# Side-chain choices in a minibinder for a DinB-like protein

A surface made mostly of alanine, proline and glycine offers a binder few side chains to enclose and few charges to pair. This is the problem posed by a site on a DinB-like domain-containing protein from Actinomycetes, where helices run out into neighboring loops.

Target sequence: MTDTIVPDGPVPGGPVPGGPAPGSPVPDGIVPDGKDWTWVLDEACPECGLDTRGVAPAEVGDRVRAALPGYRAALAAPGAARRPDPATWSALEYGCHVRDVFRIFDERLALMLRAEDPEFANWDQDVTAREDRYDLQDPAVVAAELVDAGERIAASWDAVRPDQWDRPARRGDGSVFTVATLSRYFLHDVEHHLHDLGVAPR

Starting minibinder, 83 residues: QREPLTESEEELAQALIAGTGDEEFARESYYILRTAWEEGEELAAMFFLAYVQHVYGIPDETMEVIRRRAAVRRDEVIAARRQ

Modelled complex:
């Protein structure tokens, strides 16, 4: 899940399988067909419980670091590449997604720190998962890539100066962020998927 | 698995088998835990057990047995490491 939301949207536990875009004609659970996750900035997430309003942006780097052992553990497990059912991503697919969240948001953060009120493109996470064949990647390689990207973006968040948290940006869908609200939006994605995998800290 | 398990190792493996109902996964999980403890990665072992409970829907009471046996074996591995 990212700040770029496809119409068939993220659901608690991630999108319907990483293959073709999930259909919405069959209600396949309690997960809403959400399109835009920016609402997590305004209310607690009913699935994972995170209330981003209570997160100090300056602590986001430390919370990323705290998330990495859970992702490593899930990716190291036997059968990490096997979906628990056809509608639920495997640990491998979640790991690839979160690795790419780290990379994309690190790039977005760097842009916001260098440019005045920049615009960045939507990111279609379901297309990426399908086209990059998340389902076929190597869990050990993905674990190393995820940790490396997570350490890098955690350091990037640590380096944000106090006068930079209010710097604005716009996403191609019209959503407005500051560095501070981007940090909380980003953190929800990271911690939400730990919850999906049962490996949230604390 | 190339070496026979000790008594405490087998007790933990059997608890994992009972909790998961997946014998192959459970036995491989033990070697993952042992490796983590041998490398001083106690946090990784803890999260791995949380992941196992999540994936298999292991009830809290059953998982508590698994964690207690894991703690015994972890302490043995740590004592043998001499760190």

All structures and binding outcomes here are predictions, untested by experiment.

At the start, F25, E28 and I32 on the binder's second helix gather around target P78. The third helix presents F47, F48, Y51 and H54 to the site, and binder E41, in the connecting loop, forms a salt bridge with target R72. Each mutant is made from the reference, the best binder so far, and is compared with it.

## H54→N

With H54→N, binding is expected to decrease relative to the reference. Binder H54 hydrogen-bonds to the backbone of target D196 and rests against L197 and G198, whereas the mutant cannot be placed reliably. Asparagine can also form hydrogen bonds, but it may lack the reach and flat packing face of the ring. H54 stays.

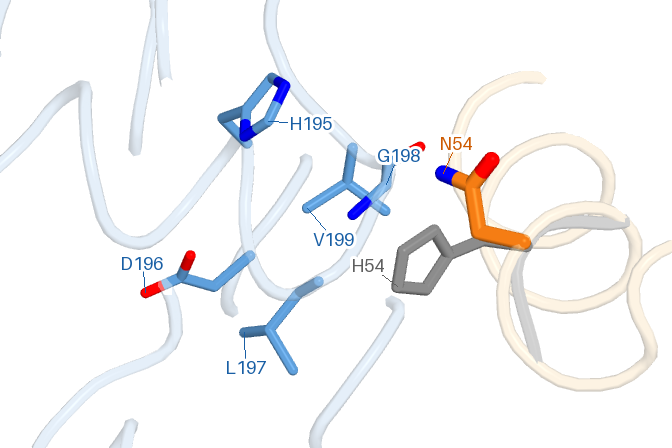
H54→N, laid onto the reference pose near target D196, L197 and G198, with the old side chain gray, the new one orange and target residues blue. These views use one predicted model apiece and draw its polar contacts as dashes; only those that persist from model to model count as bonds in the text.

## E24→R + S29→A

E24→R + S29→A is a large predicted loss for binding. Binder E24 has no lasting contact with the target, and S29 only grazes target P78, yet the mutant has no dependable binding geometry. The contacts do not explain this, and neither mutation can be blamed alone. Both are dropped.

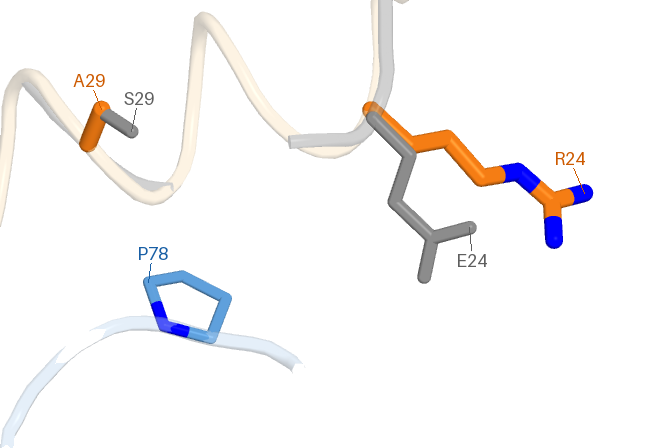
E24→R + S29→A, laid onto the reference pose with target P78.

## E28→F

With E28→F, the model suggests, the binder may well hold the target far less avidly. Binder E28 lies against target P78, while the mutant settles into no clear position. Aromatic rings often stack well on proline, but this one may be too bulky or rigid to replace a flexible glutamate. The reference keeps E28.

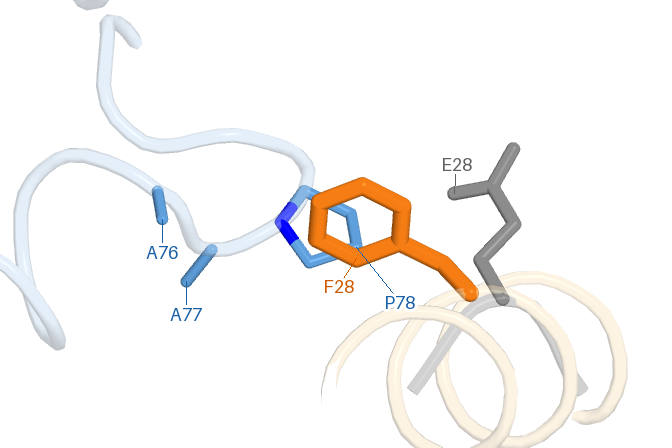
E28→F, superimposed on the reference pose beside target A76, A77 and P78.

## F47→D

Per the model, F47→D probably lowers affinity. Binder F47 spans two segments of the target, touching P69 and G70 in one and V199 and P201 in the other. No trustworthy complex emerges with aspartate, plausibly because a short, charged side chain covers little of this nonpolar patch and is costly to strip of water. F47 is retained.

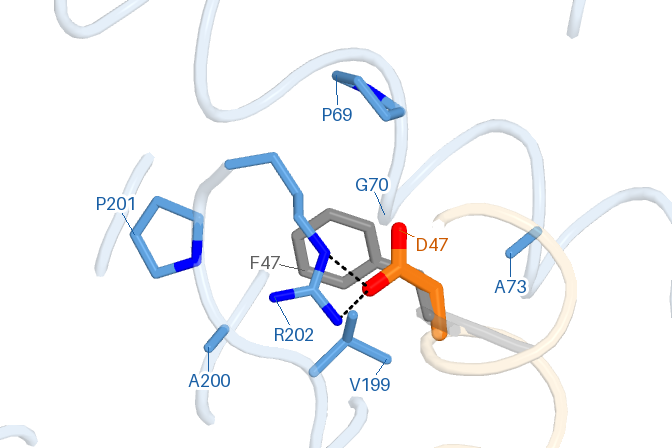
F47→D among target P69, G70, V199 and P201.

## Y51→V

The computed effect of Y51→V on binding is unfavorable. Binder Y51 also bridges the site, reaching target A74, A77, A91, L197 and V199. The mutant's placement is uncertain, but valine is presumably too short to span these residues, hydrophobic though it is. The mutation is discarded.

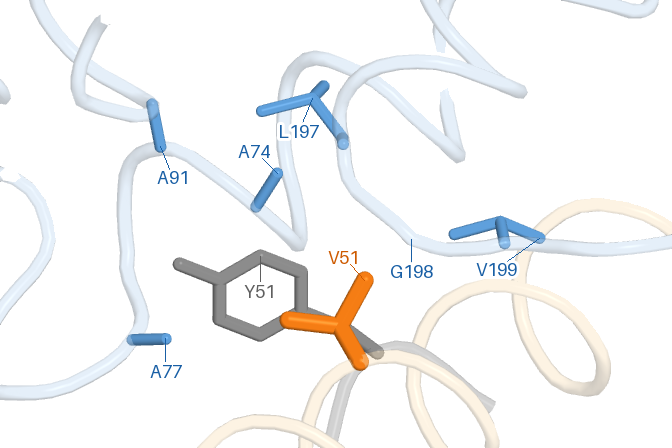
Y51→V with target A74, A77, A91, L197 and V199.

## A50→M

Once A50→M is made, binding is expected to increase. Binder A50 merely brushes target G198, whereas methionine extends from the third helix to lie against V199. Its long, flexible side chain probably buries more nonpolar surface. This mutant becomes the reference.

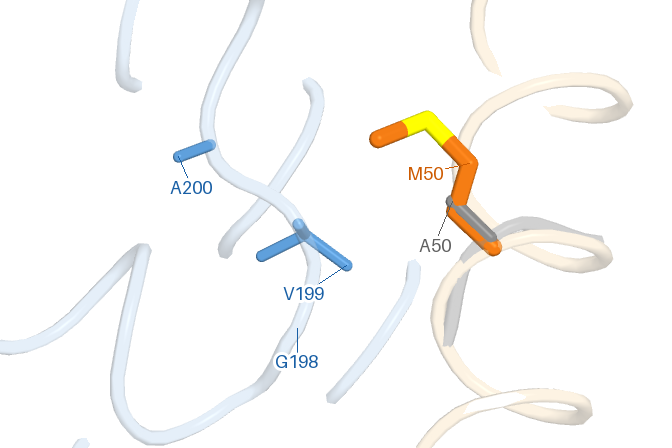
A50→M beside target G198, V199 and A200.

## F25→Y

F25→Y is predicted to be roughly binding-neutral. Either ring rests on target P78, and the added hydroxyl gains no new partner, which suggests that the shared aromatic face supplies the contact. The reference keeps F25.

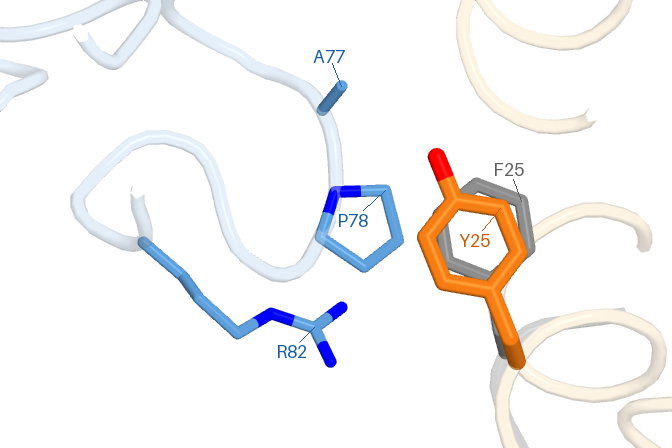
F25→Y near target A77, P78 and R82.

## H54→T

With H54→T, the binder is modelled as binding much less avidly. Histidine's hydrogen bond to the target D196 backbone and its contacts with L197 and G198 give way to an unresolved arrangement. Threonine is short and branches close to the main chain, so it may, like asparagine, fail to cover this surface. H54 remains.

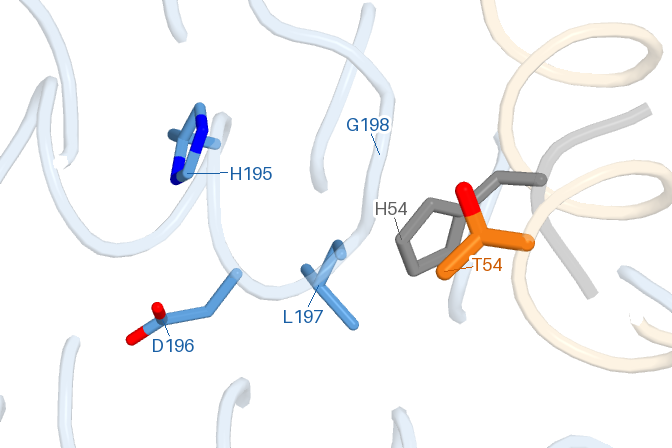
H54→T with target H195, D196, L197 and G198.

## Y51→E

Per the model, Y51→E probably lowers affinity sharply. The tyrosine sits among the target's alanines, L197 and V199, and the mutant yields no convincing complex. Glutamate removes the ring and would bring a charge into nonpolar surroundings, which may be why it costs more than valine does. Y51 is kept.

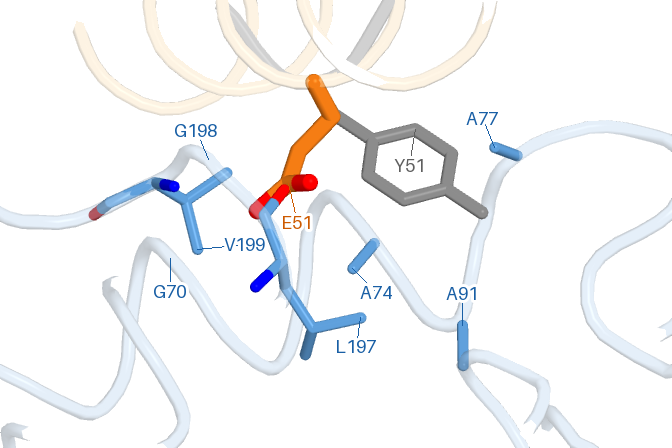
Y51→E, laid onto the reference pose among target A74, A77, L197 and V199.

## A36→F

The predicted effect of A36→F on binding is strongly favorable. Binder A36 makes no persistent contact, but phenylalanine reaches from the second helix to target R72, A73 and A76. The two alanines and the arginine's aliphatic stem likely form a shelf for the ring.

Other contacts shift too: binder I32 gains target A76, binder E41 leans on target R72, and binder F48 gains target A73, while binder Y51 loses target A91. The new reference carries F36 and M50.

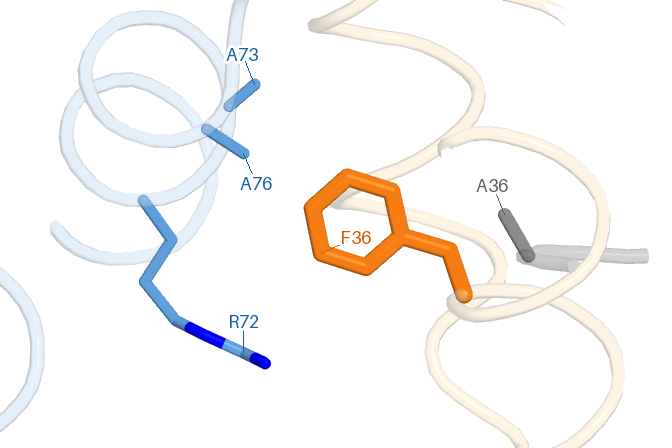
A36→F beside target R72, A73 and A76.

## H54→Y

After H54→Y, binding is expected to stay about level with the reference. Tyrosine reproduces both the hydrogen bond to the target D196 backbone and the packing against L197 and G198. Another ring can apparently stand in for histidine where small polar residues cannot. With no clear gain, H54 stays.

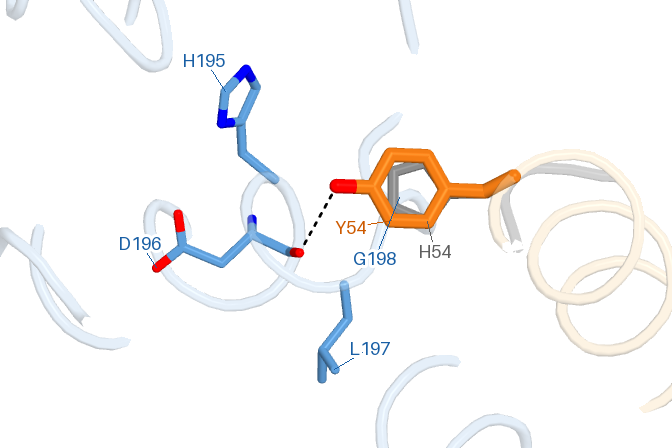
H54→Y alongside target H195, D196, L197 and G198.

## M50→A

The reversion M50→A is approximately neutral for predicted binding. Contact with target V199 disappears, leaving only a glancing touch on G198. Given the earlier gain from methionine, the contacts do not account for this result; perhaps the position matters less once binder F36 is present. The reference retains M50.

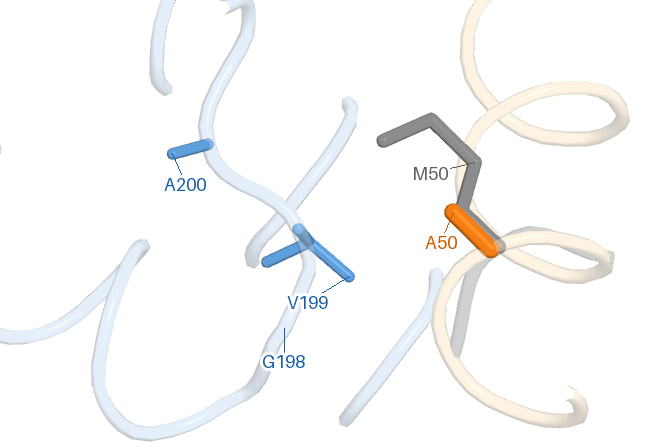
M50→A near target G198, V199 and A200.

## I32→M + F47→I

With I32→M + F47→I, the binder is predicted to engage the target far less avidly. Binder I32 touches target A76, A77 and P78, of which methionine keeps only A76. Isoleucine at binder position 47 holds target P69, G70 and V199 but trades P201 for A73.

Although binder Y51 regains target A91, binder F36 loses its hold on target R72, A73 and A76. That disruption may explain much of the loss, but it cannot be assigned to either mutation alone. Neither is carried forward.

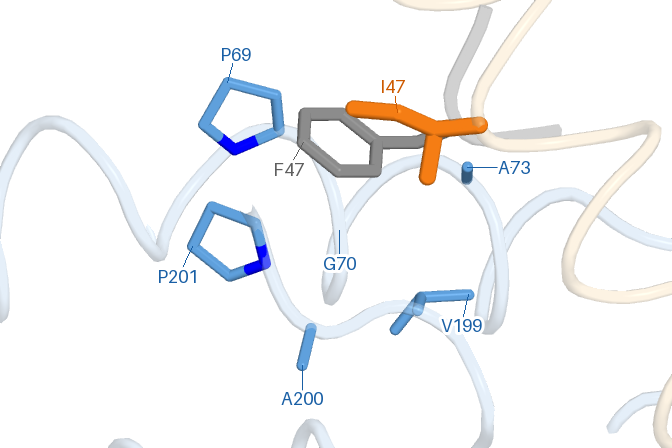
F47→I with target P69, G70, A73, V199 and P201.

## I32→V

According to the model, I32→V probably boosts affinity. Valine, smaller by one carbon, keeps target A76 and P78 and gives up A77. No added contact explains the gain, though a compact side chain may let the second helix seat more comfortably. V32 joins the reference.

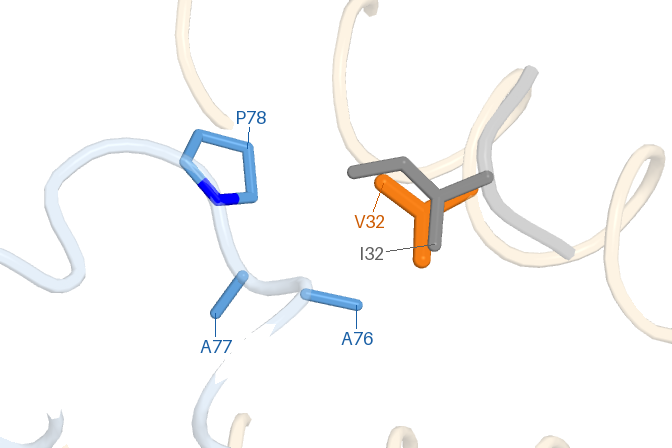
I32→V beside target A76, A77 and P78.

## Y30→V + H54→F

The computed effect of Y30→V + H54→F on binding is favorable. Binder position 30 has no consistent target contact before or after. Binder F54 gives up the backbone hydrogen bond and instead lies against target D196, as well as L197 and G198. This suggests that ring packing matters more here than the hydrogen bond, although an indirect contribution from V30 cannot be excluded. Both mutations are kept.

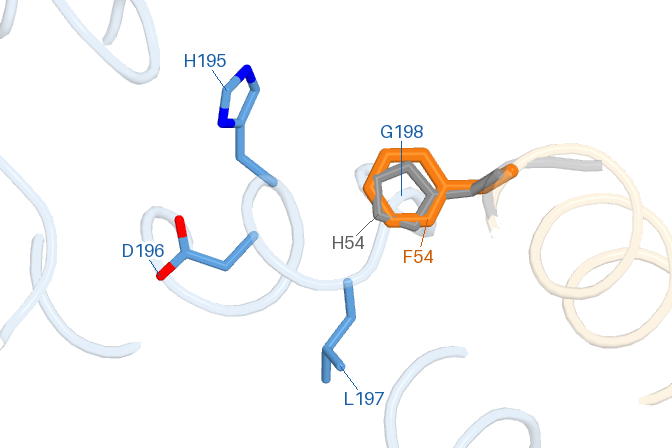
H54→F with target H195, D196, L197 and G198.

## Y30→V + I32→V + A36→F + A50→M + H54→F

The best design of the series combines these mutations: QREPLTESEEELAQALIAGTGDEEFARESVYVLRTFWEEGEELAAMFFLMYVQFVYGIPDETMEVIRRRAAVRRDEVIAARRQ

Its predicted binding is far better than that of the starting design, and its interface is modelled with confidence. In this complex, binder E39 joins E41 in forming salt bridges with target R72, binder L43 touches target P69, and binder V32 contacts only target A76.

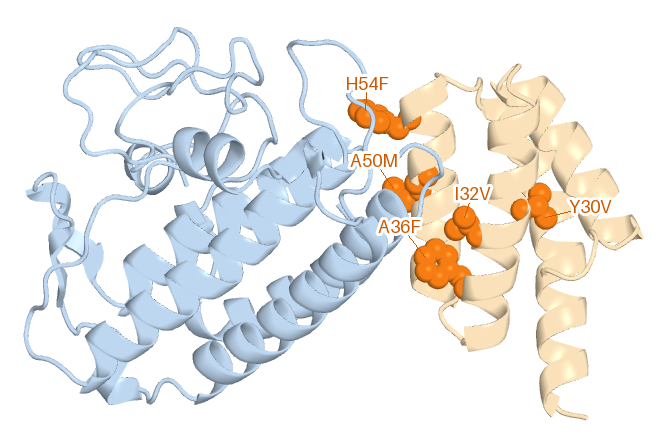
The final complex, with the target pale blue, the binder pale orange and side chains that differ from the start as orange spheres.

## What this target asks of a binder

The predictions favor broad aromatic side chains laid over the target's small nonpolar residues. Binder F47 and Y51 bridge the two segments of the site, and F36, the largest single gain, covers target R72, A73 and A76. Binder position 54 also favors a ring: histidine and tyrosine perform alike, and phenylalanine appears in the best design together with V30.

Around this center, the predictions prefer valine to isoleucine at binder position 32 and accept phenylalanine or tyrosine at 25. Methionine at 50 helps in the starting design but seems dispensable alongside F36. Binder F48 and the glutamates that pair with target R72 also belong to the interface, though no mutant tests them.

The predictions disfavor acidic residues at binder positions 47 and 51, a short side chain at 51, small polar residues at 54, and the pairs E24→R + S29→A and I32→M + F47→I. Nor do they reward a ring everywhere: at binder position 28, beside target P78, glutamate is much preferred to phenylalanine.